A binder for this site on heme oxygenase from an unclassified Rhizobium had to solve a mixed chemical problem. The surface was largely helical, with aromatic and aliphatic side chains to be covered and charged groups nearby that needed either water or a partner. Every structure here was modelled, and each verdict on binding came from a prediction about the interface, not from an experiment.

Target sequence: MFGSISSYEKYLTATLASRVELEAILEASQIDALVPNWTRRKIVPQLLEDVRDLGGNNVMSPAVVNASVSMPAILGTLYVVEGSGLGAGILINRAAKLGLSGSLGARHLAQQVYNLRSWRTILNIIETTWIDDEDCCNQAAIAAFGVFESNYRRLFGNAG

Starting binder: MSRLDELFLRVGKVLIDVYDEAVENGEEAIKEFLEMFIEMLLSSPPRDDEEDKEETRKRVREIKEEIEERIKR

Predicted complex (target, then binder):
């Protein structure tokens, strides 16, 4: 994925598509009441700027979730979304080998590195928030991973 | 079993299955994508001091070992 600017552009596209959908799901309820400083945890704005830096079109197709999302589903989705950022310290170093940085093409990675400071806060919220449907939480996490997998297979995979 | 343990086990199992399919199909970019989630799973805090958790700790350890073995490939 980070072997060339071309493959990095595919990575950005797949990540952007995934985060647009998953952040819309999280925002379909009062996520900002649950997660402190939620605005700093969203990375879609940074991903759009990164796409622009590489000469891509800054086309926004906002995902609209018109149904409320249950608290179990929020927690499961949040686990995967926030967890997907834990490798950002490694990924930003790989992006640097392409000449990219937190000010050019890798802004979202720099934001995810900053967000690592509060990963334990996120885990505590997920663990301690009361829910009545643990299976729904688990299924939402699996579905959130599936969103990432589907987008990466679409951009990089030709096999089923 | 705690909520975090169950999330770890469920996502970890799916990741391993997708990784093995990607290896079988020669999908190198998919394997690299999964590496970002491997860091999530390897850095997740397992709970060692909770009651009736011996079976859970064993399952968590097994998933971690499977992930580590695949990184070695």
């Amino acid at each position: 994925m980070f072997g060339s600017i071309s493959s990095y552009e595919k990575y950005l596209t797949a990540t952007l598509a995934s985060r647009v959908e998953l952040e819309a799901i999280l925002e379909a309820s009062q996520i900002d009441a649950l997660v402190p400083n939620w605005t700093r945890r969203k990375i879609v704005p940074q991903l759009l700027e990164d796409v622009r830096d590489l000469g891509g079109n800054n086309v926004m197709s906002p995902a609209v979730v018109n149904a409320s999302v249950s608290m179990p589903a929020i927690l499961g989705t949040l686990y995967v979304v926030e967890g997907s950022g834990l490798g950002a310290g490694i990924l930003i170093n790989r992006a640097a080998k392409l000449g990219l940085s937190g000010s050019l093409g890798a802004r979202h990675l720099a934001q995810q590195v900053y967000n690592l400071r509060s990963w334990r806060t996120i885990l505590n919220i997920i663990e301690t928030t009361w829910i009545d449907d643990e299976d729904c939480c688990n299924q939402a996490a699996i579905a959130a991973f599936g969103v990432f997998e589907s987008n990466y297979r679409r951009l990089f995979g030709n096999a089923g | 079993m705690s909520r975090l343990d169950e999330l770890f086990l469920r996502v970890g199992k799916v990741l391993i299955d997708v990784y093995d399919e990607a290896v079988e199909n020669g999908e190198e970019a998919i394997k690299e994508f999964l590496e970002m989630f491997i860091e999530m799973l390897l850095s997740s805090p397992p709970r060692d001091d909770e009651e009736d958790k011996e079976e859970t700790r064993k399952r968590v350890r097994e998933i971690k070992e499977e992930i580590e073995e695949r990184i070695k490939r």

The 73-residue binder met the target mainly through its first two helices. Each trial altered the template, the best design so far, and its substitutions were kept only if they improved on it. Residues numbered above 73 always belong to the target.

## Trial 1: positions 6, 34 and 37

Glu6Asp + Leu34Phe + Phe37Ile changed both helices. Glu6 had touched target Asn138, Leu34 had met Phe145, and Phe37 had lain against Val80, Ser84, Phe145 and Phe148. The predicted effect was negative. Asp6 only grazed Asn138, and neither other newcomer held a steady contact, so lost nonpolar packing may have contributed.

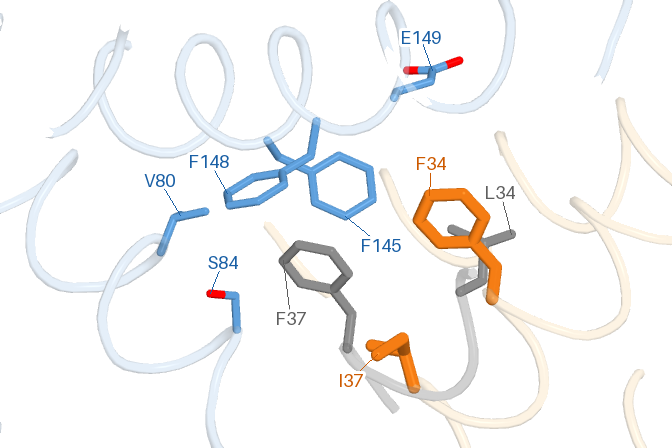
Phe37Ile and Leu34Phe near target Val80, Phe145 and Phe148, with old side chains gray, new ones orange and target residues blue. Only one of the repeated predictions is pictured each time, with dashes for its possible hydrogen bonds; a bond that most other predictions lack is treated as absent in the text.

## Trial 2: positions 6, 18 and 37

Glu6Ile + Val18Phe + Phe37Leu revisited two of those positions and added Val18, which had touched target Glu149. Predicted binding was about unchanged. Leu37 lost the ring's contacts and Ile6 scarcely reached Asn138, but Phe18 spread across Phe145, Glu149 and Arg153. Gains and losses may have cancelled.

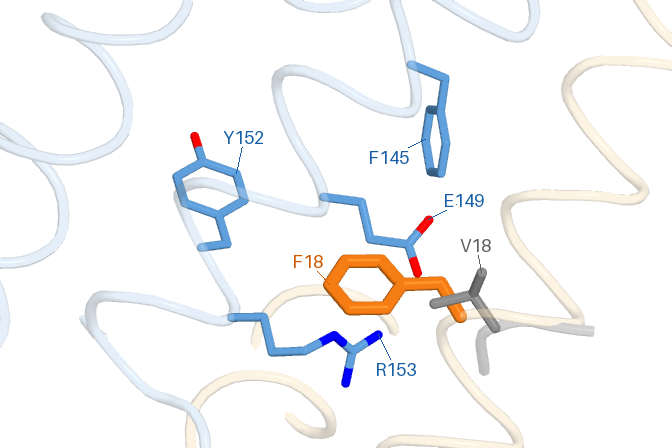
Val18Phe beside target Phe145, Glu149 and Arg153.

## Trial 3: position 36

Met36Gln replaced a helix 2 side chain resting on target Leu91. The calculation was indifferent. Glutamine kept that contact, suggesting that a polar chain of similar length could serve.

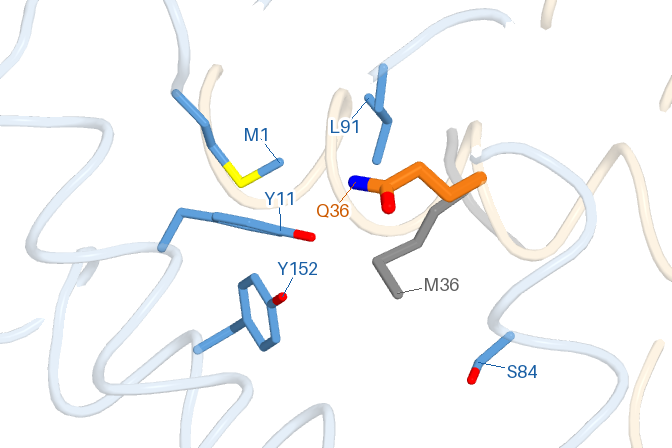
Met36Gln near target Leu91 and Tyr152.

## Trial 4: positions 8, 25 and 33

In Phe8Tyr + Asn25Gln + Phe33Tyr, only Phe33 had been well engaged, against target Met1, Phe148, Glu149 and Tyr152. The predicted effect was neutral. Tyr33 kept all but Glu149, Gln25 made a backbone hydrogen bond with Asn158, and position 8 still just brushed Tyr79. The added hydroxyls apparently offered little.

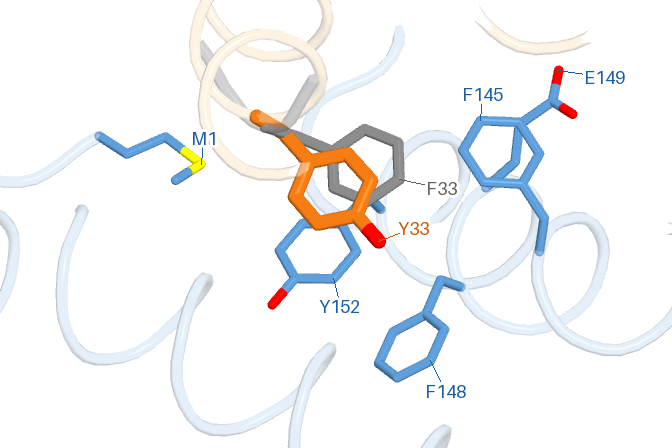
Phe33Tyr among target Met1, Phe148 and Tyr152.

## Trial 5: position 40

Met40Tyr put a ring where helix 2 had touched target Tyr79, Gly83 and Leu86. The variant was neither a better nor a poorer predicted binder. Tyr40 added a hydrogen bond to Tyr79 and packing on Trp119, perhaps offset by losses elsewhere, including binder Phe37's contact with Val80.

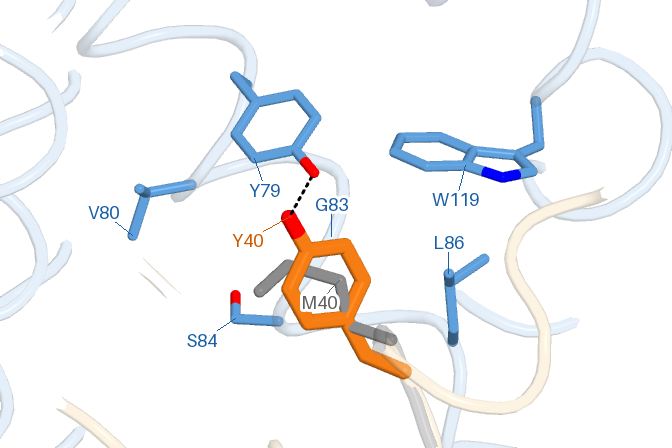
Met40Tyr near target Tyr79, Leu86 and Trp119.

## Trial 6: position 37

Phe37Tyr added a hydroxyl to the ring lying against target Val80, Ser84, Phe145 and Phe148. The prediction hardly moved. Tyr37 retained only Ser84 and Phe145, so the full set of contacts seemed dispensable.

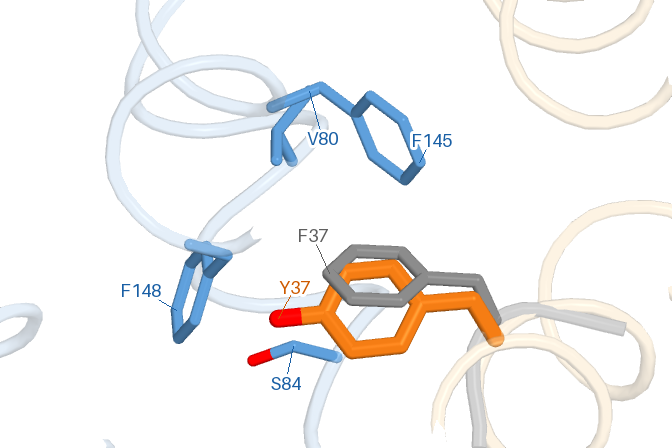
Phe37Tyr with target Val80, Ser84, Phe145 and Phe148.

## Trial 7: positions 7, 30 and 43

Before Leu7Tyr + Ile30Leu + Ser43Glu, Leu7 had packed on target Tyr79 and Cys137, Ile30 on Tyr152 and Arg153, and Ser43 had grazed Leu86. The calculation disfavored the set. Tyr7 packed more widely and hydrogen-bonded to the backbone of Leu75 and Gly76, while Leu30 lost Tyr152 and Glu43 barely reached Leu123. Binder Arg3, Leu4 and Arg10 also lost packing, hinting that the ring displaced its neighbours.

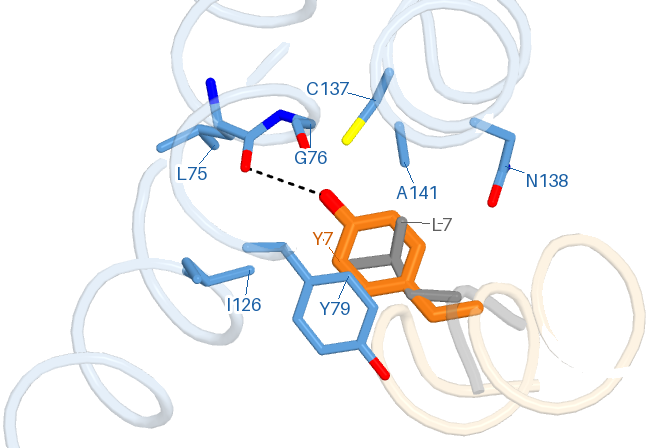
Leu7Tyr near target Leu75, Gly76, Tyr79 and Cys137.

## Trial 8: positions 10, 31 and 33

Arg10Ala + Lys31Gln + Phe33Met removed two positive charges and a ring. Arg10 had touched target Asn138 and Ile142, Lys31 nothing steadily, and Phe33 the group of Met1, Phe148, Glu149 and Tyr152. This was a better predicted binder and became the template. Ala10 kept arginine's partners, Met33 held Glu149 and Tyr152, and Gln31 stayed clear. Binder Glu6 gained a hydrogen bond to Asn138, Val11 reached Ala141 and Val18 reached Phe145. Less bulk may have let helix 1 settle, though no substitution could be credited individually.

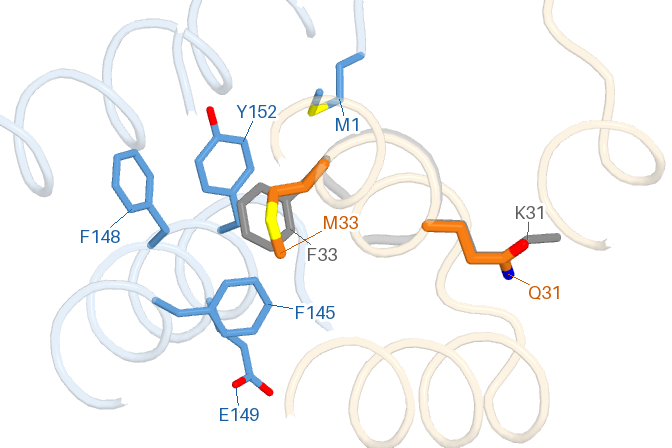
Phe33Met and Lys31Gln, with target Phe148, Glu149 and Tyr152.

## Trial 9: position 15

Leu15Val shortened a helix 1 side chain touching target Phe145. The predicted effect was positive, and valine was carried forward. It still met Phe145, while binder Ser43 gained a hydrogen bond to Trp119 and Ile71, in helix 3, reached Arg94. Such distant changes suggested a small reseating of the binder.

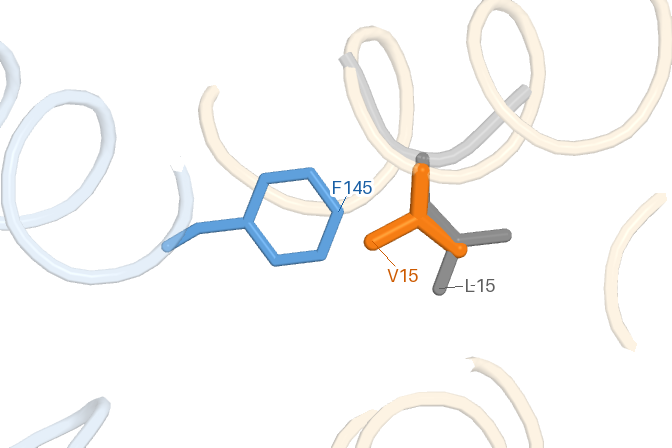
Leu15Val against target Phe145.

## Trial 10: position 44

Ser44Thr added a methyl group to a loop residue that had only skimmed target Leu123. It was strongly disfavored by the calculation. Thr44 packed on and hydrogen-bonded to Tyr79, but binder Ser43 traded its Trp119 hydrogen bond for a backbone one, and Ile71 left Arg94. Branching may have distorted the loop, although the contacts hardly explained so large a penalty.

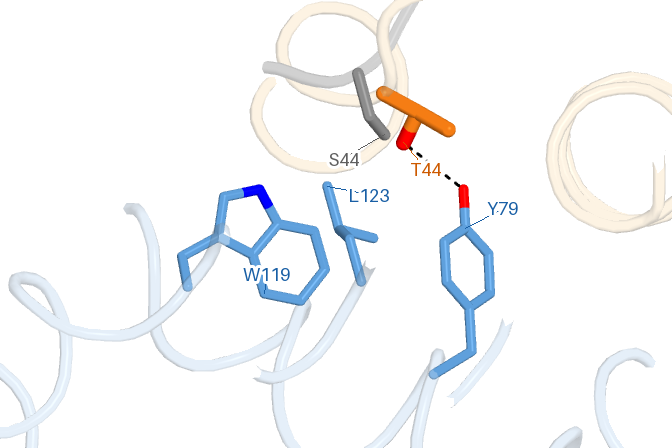
Ser44Thr near target Tyr79, Trp119 and Leu123.

## Trial 11: position 18

Val18Phe was now tried alone, with the valine touching target Phe145 and Glu149. A poorer predicted binder resulted. The ring added Arg153, but binder Leu4, Ser43 and Ile71 lost their contacts with Ile126, Trp119 and Arg94, respectively. Its bulk possibly shifted the binder, a cost that the different template or companion substitutions of trial 2 could have hidden.

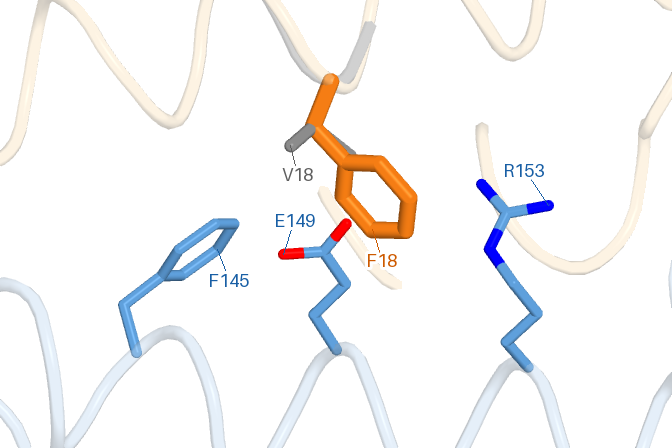
Val18Phe with target Phe145, Glu149 and Arg153.

## Trial 12: positions 4, 7 and 10

Leu4Trp + Leu7Ile + Ala10Ile reshaped the start of helix 1. Leu4 had covered target Leu123, Ile126 and Glu127, Leu7 had met Tyr79 and Cys137, and Ala10 had met Asn138 and Ile142. The predicted effect was strongly negative. Both isoleucines kept their partners, and Trp4 packed on Tyr79 and Leu123, with a backbone hydrogen bond to Glu127. Binder Val11, Val18 and Met40 lost contacts, as though added bulk had propped the helices away.

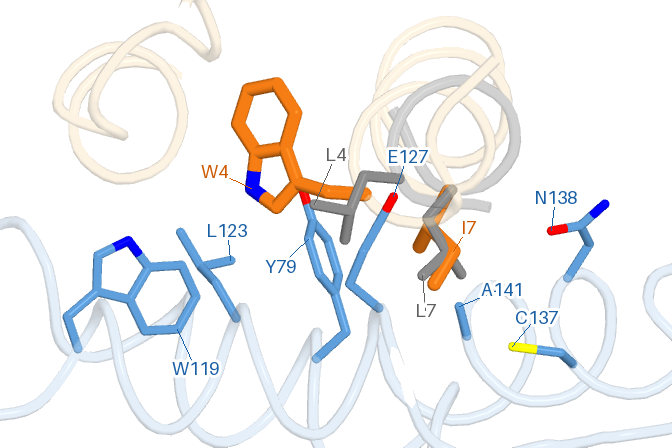
Leu7Ile and Leu4Trp near target Tyr79, Leu123 and Cys137.

## Trial 13: positions 15, 36 and 67

In Val15Leu + Met36Gln + Ile67Leu, Val15 had touched target Phe145, Met36 had by now reached Ser84, Leu91 and Tyr152, and Ile67 had no steady partner. The combination was disfavored by the calculation. Leu15 kept Phe145, Gln36 kept only Leu91, Leu67 stayed clear, and binder Glu35 lost a salt bridge to Arg94. Undoing trial 9 was a plausible cause.

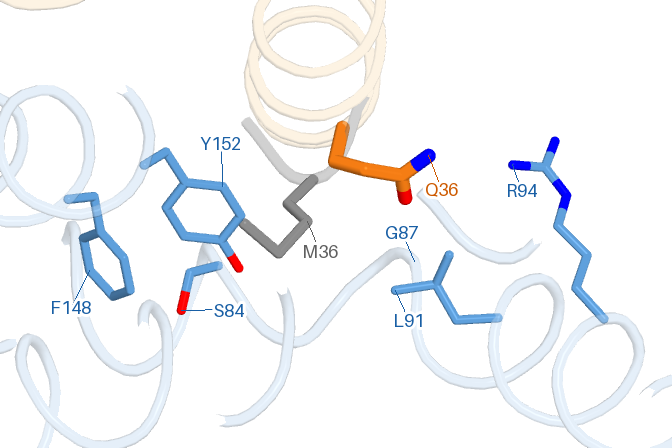
Met36Gln near target Ser84, Leu91 and Tyr152.

## Trial 14: positions 7, 39 and 71

Leu7Ile + Glu39Gln + Ile71Leu altered all three helices. Leu7 had touched target Tyr79 and Cys137, Glu39 had lain along Leu86, Gly87 and Ile90, and Ile71 had met Arg94. The variant was a poorer predicted binder. Ile7 kept its partners, but Gln39 retained only Leu86 and Leu71 lost contact. Several small packing losses may have added up.

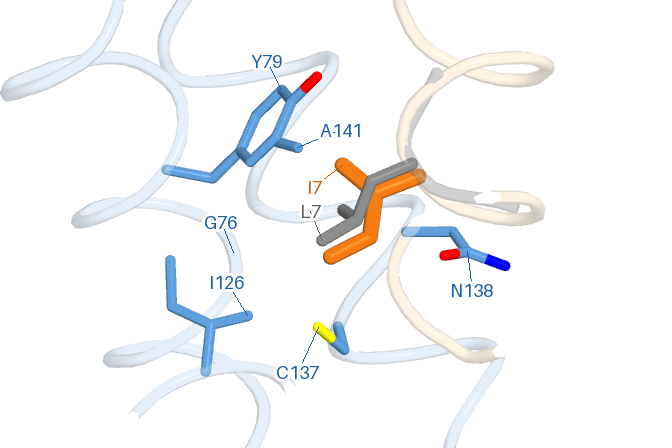
Leu7Ile beside target Tyr79 and Cys137.

## Trial 15: position 43

Ser43Gly removed the helix 2 side chain hydrogen-bonded to target Trp119. Its predicted effect was negative. Glycine made no steady contact, and both the missing bond and a floppier helix end could have mattered.

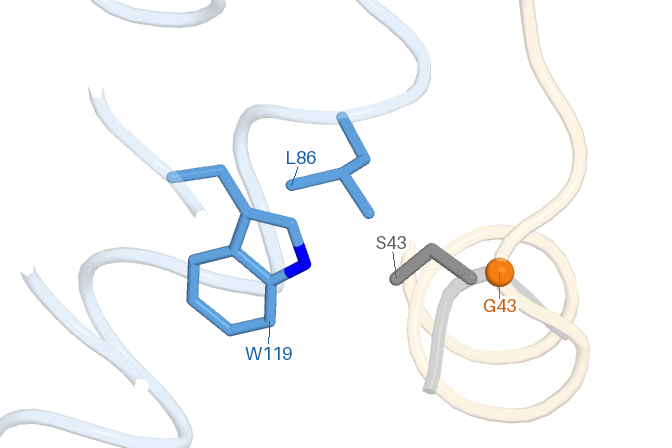
Ser43Gly near target Leu86 and Trp119.

## Trial 16: positions 6, 7 and 37

Glu6Pro + Leu7Trp + Phe37Lys replaced a hydrogen-bond partner of target Asn138, the leucine on Tyr79 and Cys137, and the ring beside Phe145 and Phe148. The calculation heavily disfavored them. The complex could not be modelled reliably, leaving only inference: proline disrupts helices, tryptophan needs room, and lysine is costly to bury.

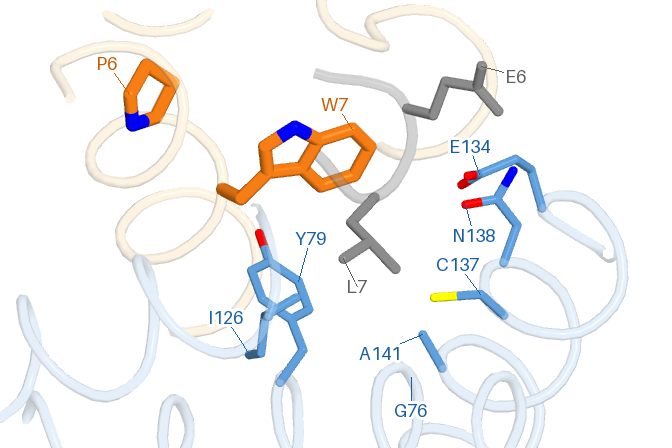
Leu7Trp and Glu6Pro laid onto the template's pose, near target Tyr79, Cys137 and Asn138.

## Trial 17: positions 14, 36 and 43

Before Val14Ala + Met36Gln + Ser43Asp, Val14 had touched target Ile142 and Phe145, Met36 had met Ser84, Leu91 and Tyr152, and Ser43 had bonded to Trp119. The calculation favored the set, which became the template. Ala14 kept Phe145, and Gln36 packed on Leu91 and hydrogen-bonded to Tyr152. Asp43 kept the Trp119 bond, touched Leu86 and formed a salt bridge with Arg120. That charge pairing was a plausible contributor, since Met36Gln alone had been neutral earlier, but it was never isolated.

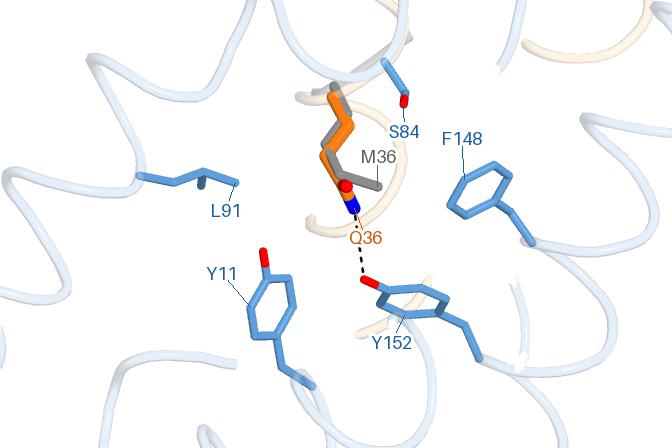
Met36Gln with target Leu91 and Tyr152.

## Trial 18: positions 27, 32 and 35

Glu27Leu + Glu32Lys + Glu35Phe removed three acids. Loop residue Glu27 had paired with target Arg153, Glu32 had bonded to the backbone of target Met1, and Glu35 had paired with Arg94. This gave a much poorer predicted binder. Leu27 and Lys32 barely reached their old partners, Phe35 moved onto Ile90, and binder Gln36 lost its bond to Tyr152. Nonpolar contact apparently could not replace the lost polar pairings.

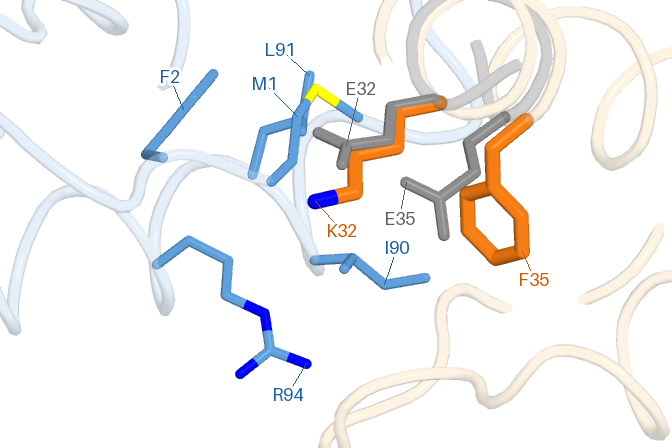
Glu35Phe and Glu32Lys near target Met1, Ile90 and Arg94.

## What the target wanted

The best design came from trial 17. It carried Arg10Ala + Val14Ala + Leu15Val + Lys31Gln + Phe33Met + Met36Gln + Ser43Asp and was a far better predicted binder than the start, with a confidently modelled interface.

Final binder: MSRLDELFLAVGKAVIDVYDEAVENGEEAIQEMLEQFIEMLLDSPPRDDEEDKEETRKRVREIKEEIEERIKR

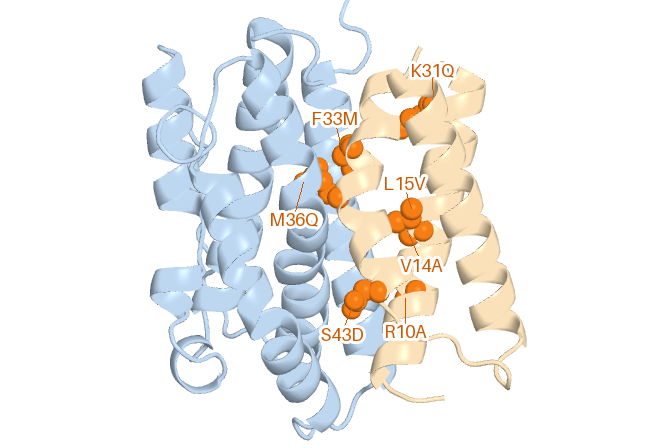
The final complex, with the target pale blue, the binder pale orange and side chains that differ from the start as orange spheres.

The predictions favored modest nonpolar side chains along binder helix 1: Leu4, Leu7 and Val11 over the target surface around Leu123 and Tyr79, then alanine at 10 and 14 and valine at 15 and 18 along Ile142 and Phe145. Helix 2 supplied larger nonpolar groups through Ile30, Met33, Leu34, Phe37 and Met40, with tyrosine tolerated at 37 and 40.

Around this core, the favored design matched the target's charges. Binder Glu21 and Glu27 faced Arg153, Glu35 faced Arg94, Asp43 faced Arg120, and Arg3, never varied, paired with Glu134. Hydrogen bonds from binder positions 6, 32, 36 and 43 completed the rim.

The calculations argued against phenylalanine at 18, glycine at 43 and threonine at 44, each tested alone. Less directly, they discouraged large rings at 4 and 7, proline in helix 1, a buried charge at 37 and removal of the rim's acids. Extra contacts at one position often failed to improve predicted binding when others were lost elsewhere.